# A nanobody interface with a bacterial FlgD/Vpr Ig-like domain

The target was a bacterial FlgD/Vpr Ig-like domain-containing protein.

Target sequence: MERTGEYAVRPARHRLYQNSPNPFNEKTTIRFEIPQTGLVSLCIYNVSGQLLRELMHGYRNAGCYRVTWDGRDSLGRSVASGVYFYSLKATGYRETRKMVLLR

Starting nanobody, numbered sequentially rather than by an antibody scheme: QVQLQESGGGLVQAGGSLRLSCAASGGTSSIASMAWFRQAPGKAREFAAGIRVITEYTDYEDSVKGRFTISRDNAKNTMYLQMNSLKPEDTAVYYCAADRGFGDRGYTKEENYDYWGKGTQVTVSS

The two are predicted to dock like this:
């Protein structure tokens, strides 16, 4: 999964956006904002809480980010249609949102 | 500069246990992932176990699952590898590795790790 980061203005606060498109059938983009440089993770989970994919797990500058998920797990295998969750963790911040994959 | 120092290696009988430590110093707040790799005599260096700092998820090479446990003490910036039920096949130099991680880079590929320790010898006698 290719991660696309965009840095223009330092955000004032953390923000995790709803993925777009949603539902999606091939790929979707997740946007988020972090106001301070530090360790960040963005992970995909199934409804059982199992980790399917780490779209981001690392040290990142403050900024605005866009990351694409192609509906594949960490081994590159396509996951089934259904409900999935994406969770952003950063210093003092955690947010989880739901997305729908329809193949 | 991140520096890694392994300790705890040695000679142990088959069936025994050892605990390896990897102390990290310098610039450690940016470390996102840590791992143990091992290199048996005459073989390529290979992944043994890894840990994600943020999510605390762990991963293990199949031959060590259930016998090895990786953990980390955030306050000490120290990673551990508890090795139980050791076999002669576990004989190797064990290396600590660390990286700053971005996204879906795999735990198991040594080229994804920016910082390396000098290694510690583990020898398991039959």
């Amino acid at each position: 999964m290719e991660r696309t980061g965009e840095y223009a203005v330092r955000p004032a606060r953390h923000r995790l956006y709803q993925n777009s498109p949603n539902p999606f059938n091939e790929k979707t983009t997740i946007r988020f904002e972090i106001p301070q440089t530090g360790l960040v993770s963005l992970c995909i989970y199934n409804v059982s809480g199992q980790l399917l994919r780490e779209l981001m797990h690392g040290y990142r500058n403050a900024g605005c980010y866009r990351v694409t998920w192609d509906g594949r797990d960490s081994l590159g295998r396509s996951v089934a249609s259904g409900v999935y969750f994406y969770s952003l963790k950063a210093t003092g911040y955690r947010e989880t949102r739901k997305m729908v994959l329809l193949r | 500069q991140v520096q890694l120092q392994e300790s705890g290696g040695g000679l142990v009988q088959a069936g025994g246990s050892l605990r390896l430590s990897c102390a990290a110093s310098g610039g450690t707040s940016s470390i996102a992932s840590m791992a143990w790799f091992r290199q048996a005599p005459g073989k390529a260096r290979e992944f043994a176990a890894g840990i994600r700092v943020i999510t605390e998820y762990t991963d293990y090479e199949d031959s060590v699952k259930g016998r090895f446990t990786i953990s980390r003490d955030n306050a000490k910036n120290t990673m551990y590898l508890q090795m139980n039920s050791l076999k002669p096949e576990d004989t190797a130099v064990y290396y600590c590795a660390a990286d700053r991680g971005f996204g879906d880079r795999g735990y198991t590929k040594e080229e994804n790790y920016d910082y390396w320790g000098k290694g510690t010898q583990v020898t398991v006698s039959s």

All structures and binding changes described here were computed predictions, not measurements.

## The binder loops around target Leu51 and Tyr59

Step 1 made the swaps Ser30Tyr + Tyr57Met in the starting binder. Ser30, in CDR1, had rested against target Tyr59, and Tyr57, in CDR2, against target Leu51. The predicted outcome for engagement of the target was a loss, so the starting design remained the current lead. The variant could not be placed reliably on the target, and neither swap could be blamed alone.

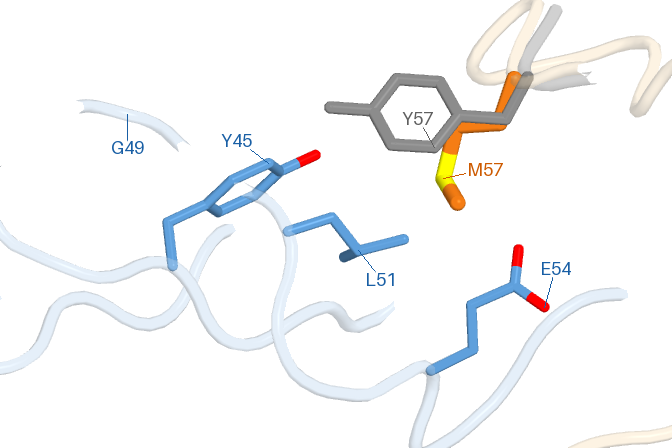
The Tyr57Met swap near target Tyr45, Leu51 and Glu54, with the old side chain gray, the new one orange and target residues blue. The close-ups each come from a single predicted structure, whose polar contacts are dashed; the text follows the consensus of the predictions, so the two can differ.

Step 2 changed CDR3 with Arg100His + Phe102Thr. Arg100 had shared a backbone-to-backbone hydrogen bond with target Tyr59, while Phe102 had only brushed target His57, Tyr59 and Arg60. With these swaps, affinity was predicted to increase, and the variant became the current lead. His100 kept the backbone bond, Thr102 grazed target His57, and binder Thr55 gained a hydrogen bond to target Glu54 and packing against His57. Smaller CDR3 side chains may have let CDR2 settle closer, though the credit belonged to the pair.

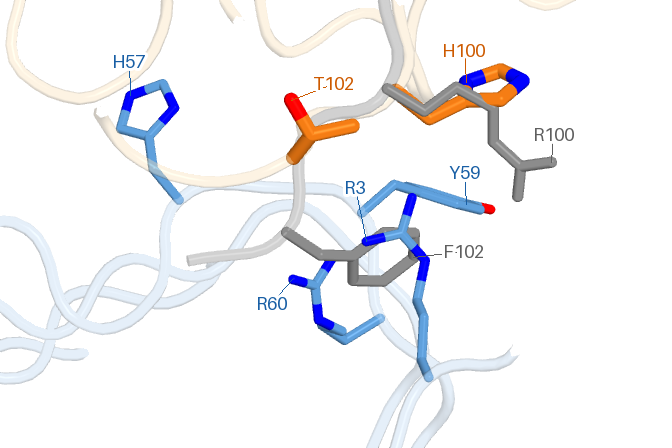
Arg100His + Phe102Thr beside target Arg3, His57, Tyr59 and Arg60.

Step 3, Tyr57Phe, removed the hydroxyl from the binder ring that lay against target Leu51. The variant was predicted to bind about as well as the current lead and was not kept. Phe57 made only light contact with target Leu51 and Glu54, suggesting that neither the hydroxyl nor close packing there contributed much.

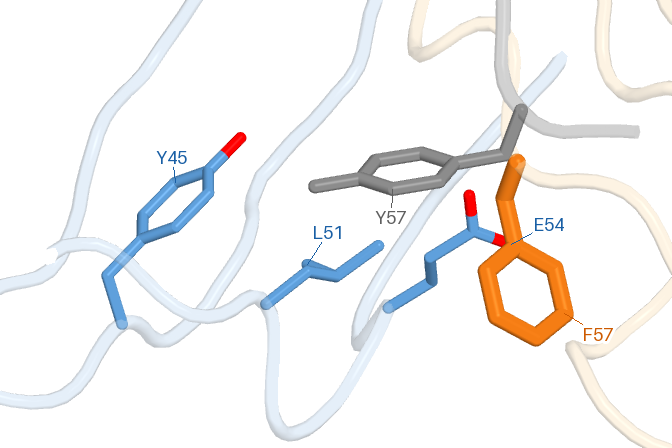
Tyr57Phe with target Tyr45, Leu51 and Glu54.

Step 4, Tyr57Arg, replaced the same ring on target Leu51 with a flexible, positively charged side chain. In this variant the modelled bond with the target was stronger than in the current lead, which it replaced. Arg57 merely skimmed target Leu51, Glu54 and Ser74, while binder Thr55 now also packed against Glu54. A positive charge near that acidic residue may have helped, and an aromatic ring appeared unnecessary.

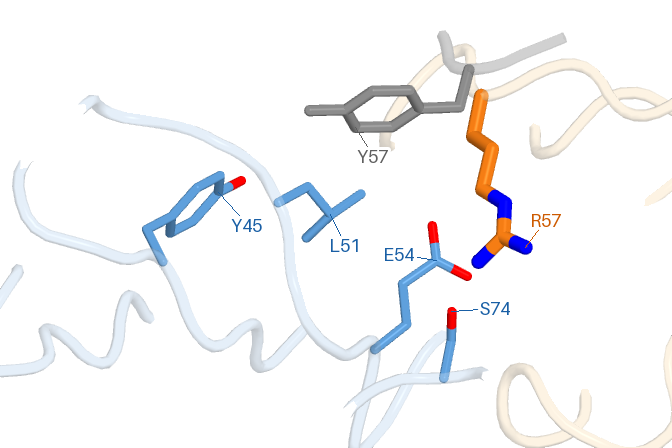
Tyr57Arg with target Tyr45, Leu51, Glu54 and Ser74.

## CDR2 and CDR3 along the target strands

Step 5 combined Ile54Val + Arg105Pro. Ile54, in CDR2, had nestled among target Leu39, Val40, Ser41, His57 and Lys89, with a backbone hydrogen bond to His57. Arg105, in CDR3, had bonded to the backbone of target Asp73, close to the like charge of target Arg53. The computed outcome for engagement was a loss, and the pair was dropped. Val54 no longer reached Val40, Pro105 had no lasting contact, and binder Asp104 stopped packing against target Glu54. Relieving the charge repulsion apparently did not repay these losses.

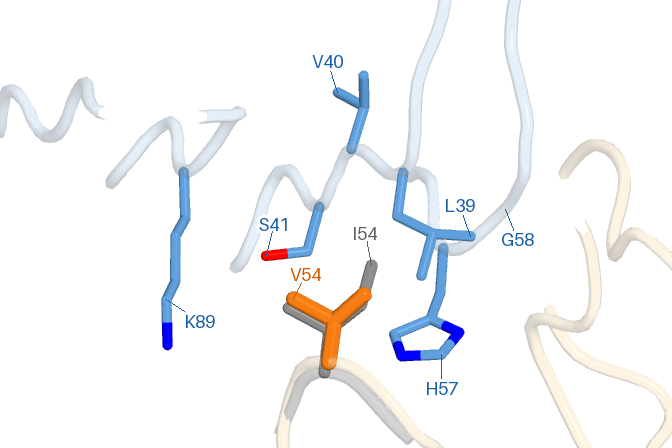
Ile54Val among target Leu39, Val40, Ser41, His57 and Lys89.

Step 6 was Arg52Asn + His100Leu. Arg52, in CDR2, had formed a salt bridge with target Glu54 and leaned on target His57, while His100 had supplied the backbone bond to target Tyr59. Affinity was expected to decrease sharply, so the current lead stood. No dependable bound arrangement emerged. Asparagine, short and neutral, could not have preserved the salt bridge, which was one plausible cause, although the leucine may also have contributed.

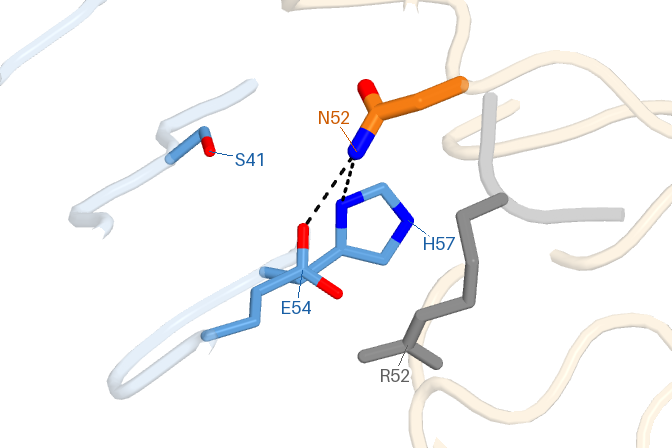
Arg52Asn near target Ser41, Glu54 and His57.

Step 7 made the single CDR2 swap Thr55His. The threonine had packed against target Glu54 and His57, with a hydrogen bond to the former and a backbone hydrogen bond to the latter. The variant was predicted to bind worse and was set aside. His55 hydrogen-bonded to both residues, and binder Ile54 gained a backbone bond to target Lys89, but position 55 lost its packing on Glu54 and its backbone bond to His57. The close fit of the small threonine probably mattered more than the new polar contacts.

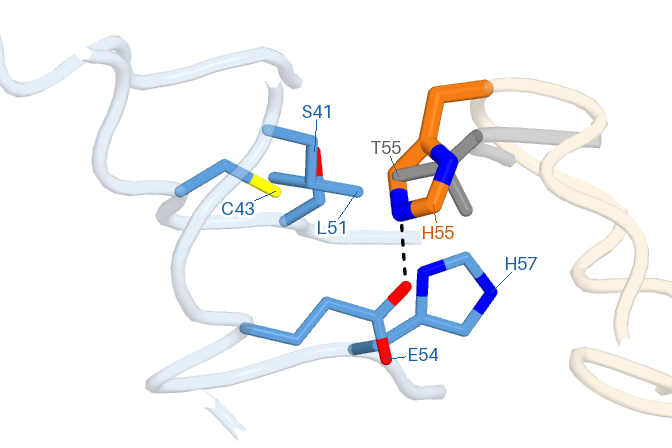
Thr55His with target Ser41, Cys43, Leu51, Glu54 and His57.

Step 8, His100Gln + Thr102Phe, altered the residue whose backbone paired with target Tyr59 and restored phenylalanine where threonine had grazed target His57. The modelled bond with the target was far weaker than in the current lead, and neither swap was retained. Gln100 kept the backbone pairing. Phe102 pressed against target Arg3 and Arg60 and made a backbone-to-backbone bond with His57, while binder Thr55 lost its packing on target Glu54. As step 2 had suggested, bulk at position 102 might disturb CDR2, but its effect was not isolated, and the contacts did not explain so large a loss.

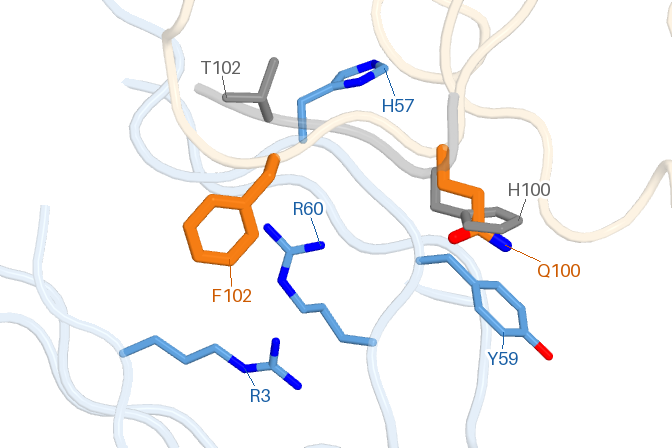
His100Gln + Thr102Phe beside target Arg3, His57, Tyr59 and Arg60.

## The flanks of CDR3

Step 9 introduced Asp99Asn + Thr108Ser at CDR3 positions that had no persistent contact with the target. The predicted outcome for engagement was an improvement, and the variant became the current lead. Neither new residue made a steady contact, so the interface offered no direct explanation. Removing a negative charge or changing the loop's preferred shape might have helped.

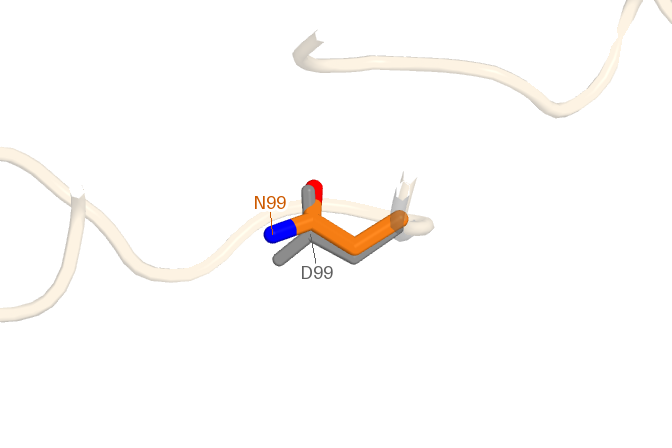
Asp99Asn, with no target residue close enough to be drawn.

## The surface around target Glu54 and His57

Step 10 paired Ala32Gln + Arg52Met. Ala32, in CDR1, had sat against target His57 and Gly58, and Arg52 had bridged to target Glu54 while touching His57. Affinity was predicted to fall steeply, and the current lead was unchanged. The variant had no trustworthy placement on the target. Methionine offered length without charge, and glutamine may have crowded a space suited to alanine, so either could have been responsible.

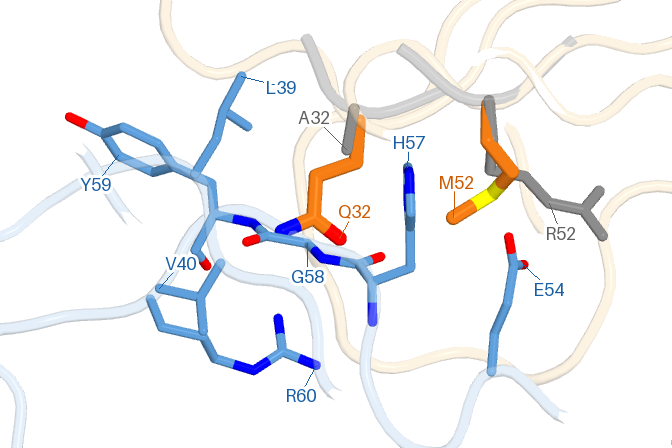
Ala32Gln + Arg52Met laid onto the earlier design's pose, near target Glu54, His57, Gly58 and Tyr59.

Step 11, Ala32Ile + Ile54Val, enlarged the binder residue against target His57 and Gly58 and shortened the one in the patch around target Leu39 and Val40. The variant was predicted to bind far worse and was discarded. Its bound position was too uncertain for contacts to be read. Since valine had accompanied a milder loss in step 5, crowding at position 32 was a reasonable but unproven explanation.

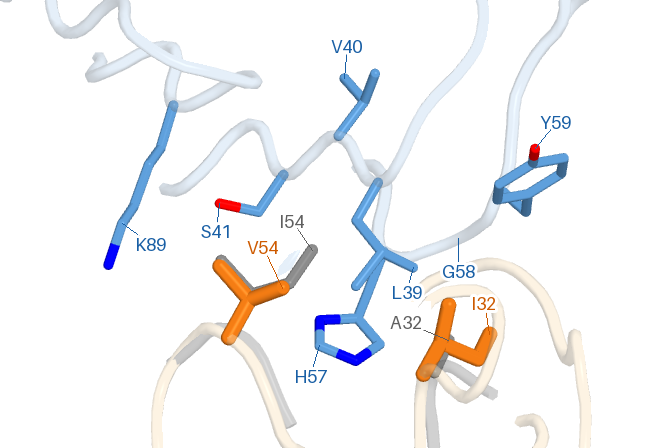
Ala32Ile + Ile54Val with target Leu39, Val40, His57, Gly58 and Lys89.

Step 12 made the conservative swaps Ile54Leu + Asp104Glu. Ile54 had occupied that same patch. Asp104, in CDR3, had packed against target Arg53, Glu54 and Ser74, forming a salt bridge with Arg53 and a hydrogen bond to the Glu54 backbone. The computed bond with the target was weaker than in the current lead, which stayed in place. Leu54 kept its neighbours and added a backbone bond to target Lys89, and binder Val53 gained packing on target Leu39. Glu104 kept the bridge and hydrogen bond but brought its charge near that of Glu54, while binder Arg105 lost its bond to target Asp73. The longer acid may have fitted less well, though leucine could have shared the blame.

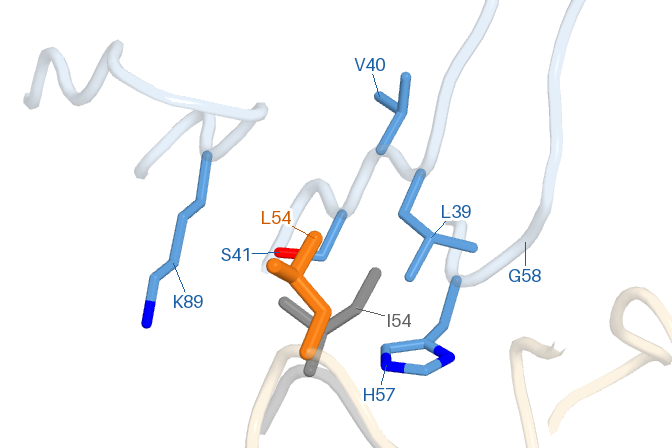
Ile54Leu among target Leu39, Val40, Ser41, His57 and Lys89.

Step 13, Arg52Gly, removed only the side chain that paired with target Glu54 and lay against target His57. The predicted outcome for engagement was a large loss, and the swap was rejected. Gly52 scarcely reached His57. Binder Asp104 lost its packing on target Arg53 and Glu54 and its bond to the Glu54 backbone, gaining contact with target Leu55, while binder Tyr107 found a hydrogen bond to Glu54. This step isolated Arg52, which probably both supplied a salt bridge and helped keep CDR3 in position.

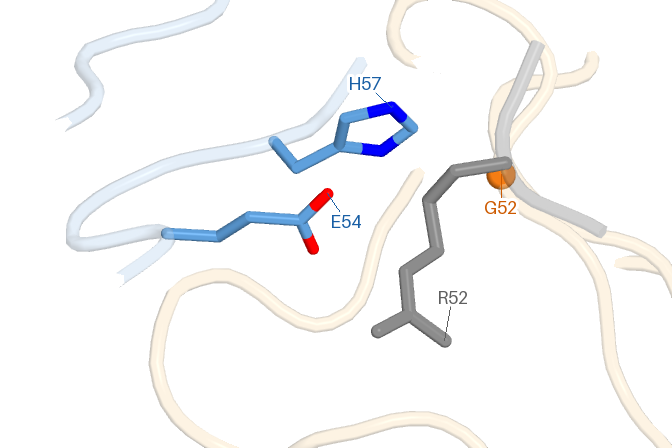
Arg52Gly facing target Glu54 and His57.

## CDR1 and the neighbouring loops at target His57 to Tyr59

Step 14 applied Ser30Arg to the CDR1 residue resting on target Tyr59. Affinity was expected to stay about where it was, and the current lead kept serine. Arg30 packed against the same tyrosine, suggesting that the site had room for a long side chain but little use for its charge.

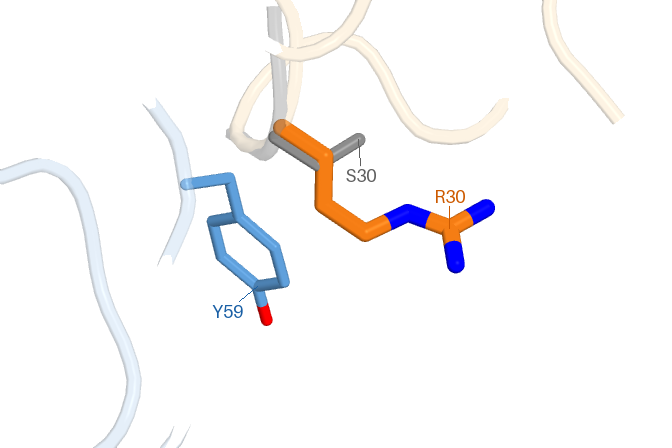
Ser30Arg beside target Tyr59.

Step 15 added bulk through Val53Ile + Gly103Leu. Val53, in CDR2, had lightly touched target Leu39 and His57, and Gly103, in CDR3, had skimmed target Glu54 and His57. The variant was predicted to bind worse and was not carried forward. Ile53 grazed only His57, Leu103 found no stable partner, and binder Asp104 lost its packing on target Arg53. Glycine may have allowed a turn that positioned Asp104, although the swaps were not separated.

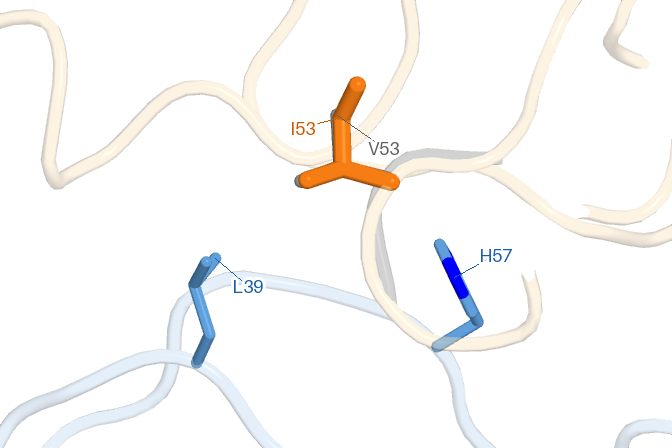
Val53Ile near target Leu39 and His57.

Step 16 changed adjacent CDR3 residues with His100Leu + Gly101His. His100 had made the backbone bond with target Tyr59, and Gly101 had brushed target His57 and Gly58. The modelled bond with the target was much weaker than in the current lead, so both swaps were dropped. No reliable complex was obtained. A ring in place of glycine might have obstructed the backbone's approach, but leucine had also featured in the large loss of step 6.

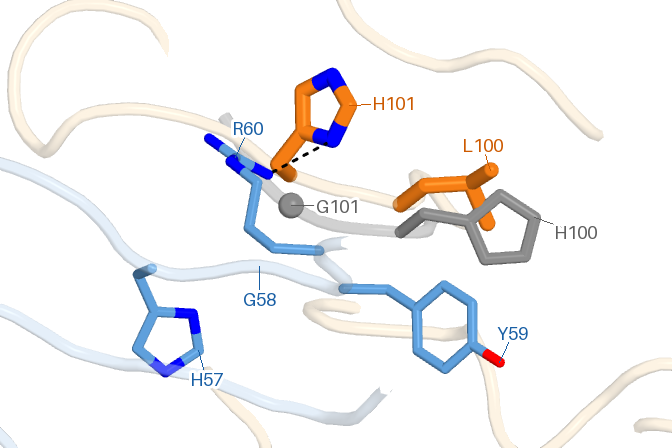
His100Leu + Gly101His along target His57, Gly58, Tyr59 and Arg60.

## The charged pair of target Arg53 and Glu54

Step 17 was Gly101Gln + Asp104Glu. Gly101 had lain lightly by target His57 and Gly58, while Asp104 had engaged target Arg53, Glu54 and Ser74. The computed outcome for engagement was a large loss, leaving the current lead in place. Gln101 made only glancing contacts from target His57 to Arg60. Glu104 held on to Arg53 but gave up Glu54 and Ser74, and binder Thr55 and Arg105 lost their hydrogen bonds to target His57 and Asp73, respectively. As in step 12, keeping the salt bridge seemed insufficient when the surrounding fit changed.

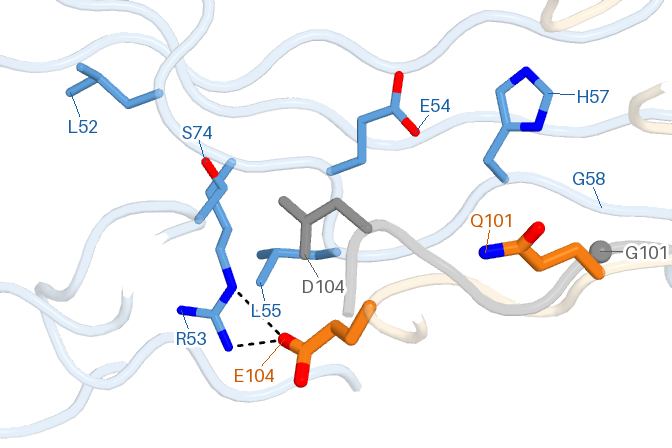
Gly101Gln + Asp104Glu with target Arg53, Glu54, His57, Gly58 and Ser74.

Step 18, Ser30Arg + Arg52Tyr, replaced the serine on target Tyr59 and the arginine that engaged target Glu54 and His57. Affinity was predicted to decrease greatly, and the variant was set aside. It could not be positioned with confidence. Because Ser30Arg alone had been neutral, the likelier cause was Arg52Tyr, whose uncharged ring could not reproduce the salt bridge.

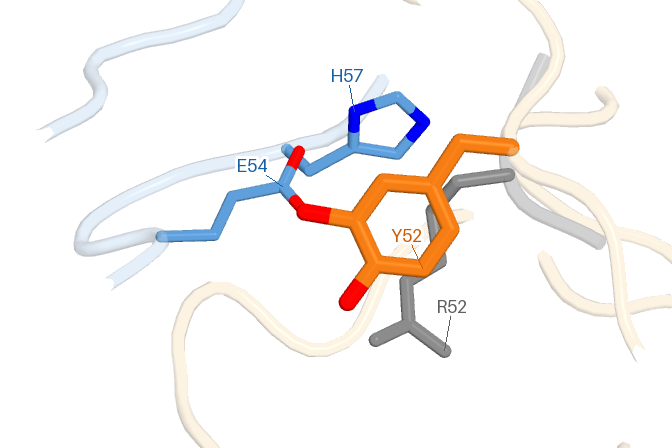
Arg52Tyr facing target Glu54 and His57.

Step 19 removed neighbouring CDR3 charges with Asp104Leu + Arg105Pro. Asp104 had bridged to target Arg53 and bonded to the backbone of target Glu54, while Arg105 had lain against Arg53 and bonded to the backbone of target Asp73. The variant was predicted to bind worse than the current lead and was not kept. Leu104 only brushed target Glu54 and His57, and Pro105 made no lasting contact. Nonpolar replacements probably had little to offer this polar patch.

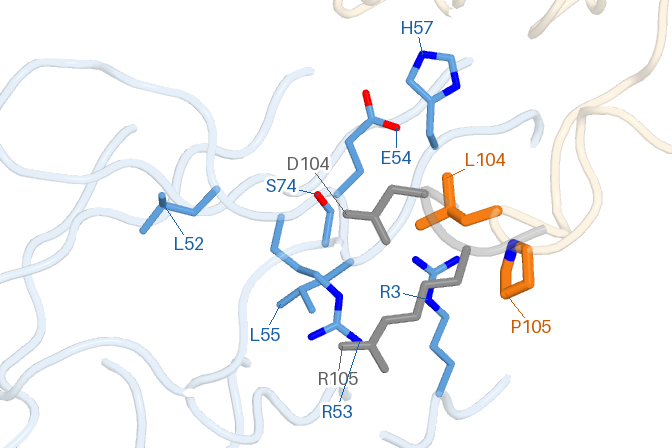
Asp104Leu + Arg105Pro near target Arg53, Glu54, His57 and Ser74.

## The interface as a whole

The best design overall came from step 9 and carried Tyr57Arg + Asp99Asn + Arg100His + Phe102Thr + Thr108Ser. It was predicted to bind far better than the starting nanobody, with a confidently modelled interface.

Final sequence: QVQLQESGGGLVQAGGSLRLSCAASGGTSSIASMAWFRQAPGKAREFAAGIRVITERTDYEDSVKGRFTISRDNAKNTMYLQMNSLKPEDTAVYYCAANHGTGDRGYSKEENYDYWGKGTQVTVSS

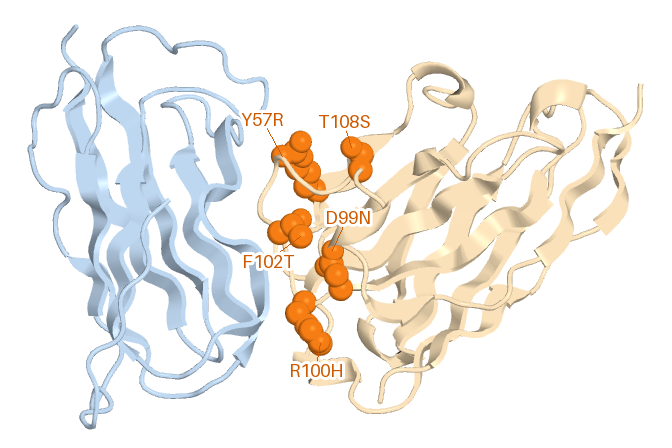
The final complex, with the target pale blue, the binder pale orange and the side chains that differ from the start as orange spheres.

The predictions favored a binder anchored by CDR2 around target Glu54 and His57. The clearest preference was for arginine at binder position 52, since every variant lacking it fared far worse. Beside it, they favored a compact, hydrogen-bonding threonine at 55 and, on the evidence of paired swaps, isoleucine at 54 to fill the patch around target Leu39 and Val40. In CDR3, the favored arrangement joined the His100 backbone to target Tyr59, the short acid Asp104 to target Arg53, and Arg105 to the backbone of target Asp73.

The predicted gains came around these anchors: arginine at binder position 57, histidine at 100 together with threonine at 102, and asparagine at 99 together with serine at 108. Position 30 accepted serine or arginine. The predictions argued against removing Arg52 or putting histidine at 55. Less certainly, because the swaps came in pairs, they also argued against lengthening or neutralizing Asp104, placing proline at 105, or adding bulk at binder Ala32, Gly101, Thr102 and Gly103, where small residues probably let the loops lie close to the target.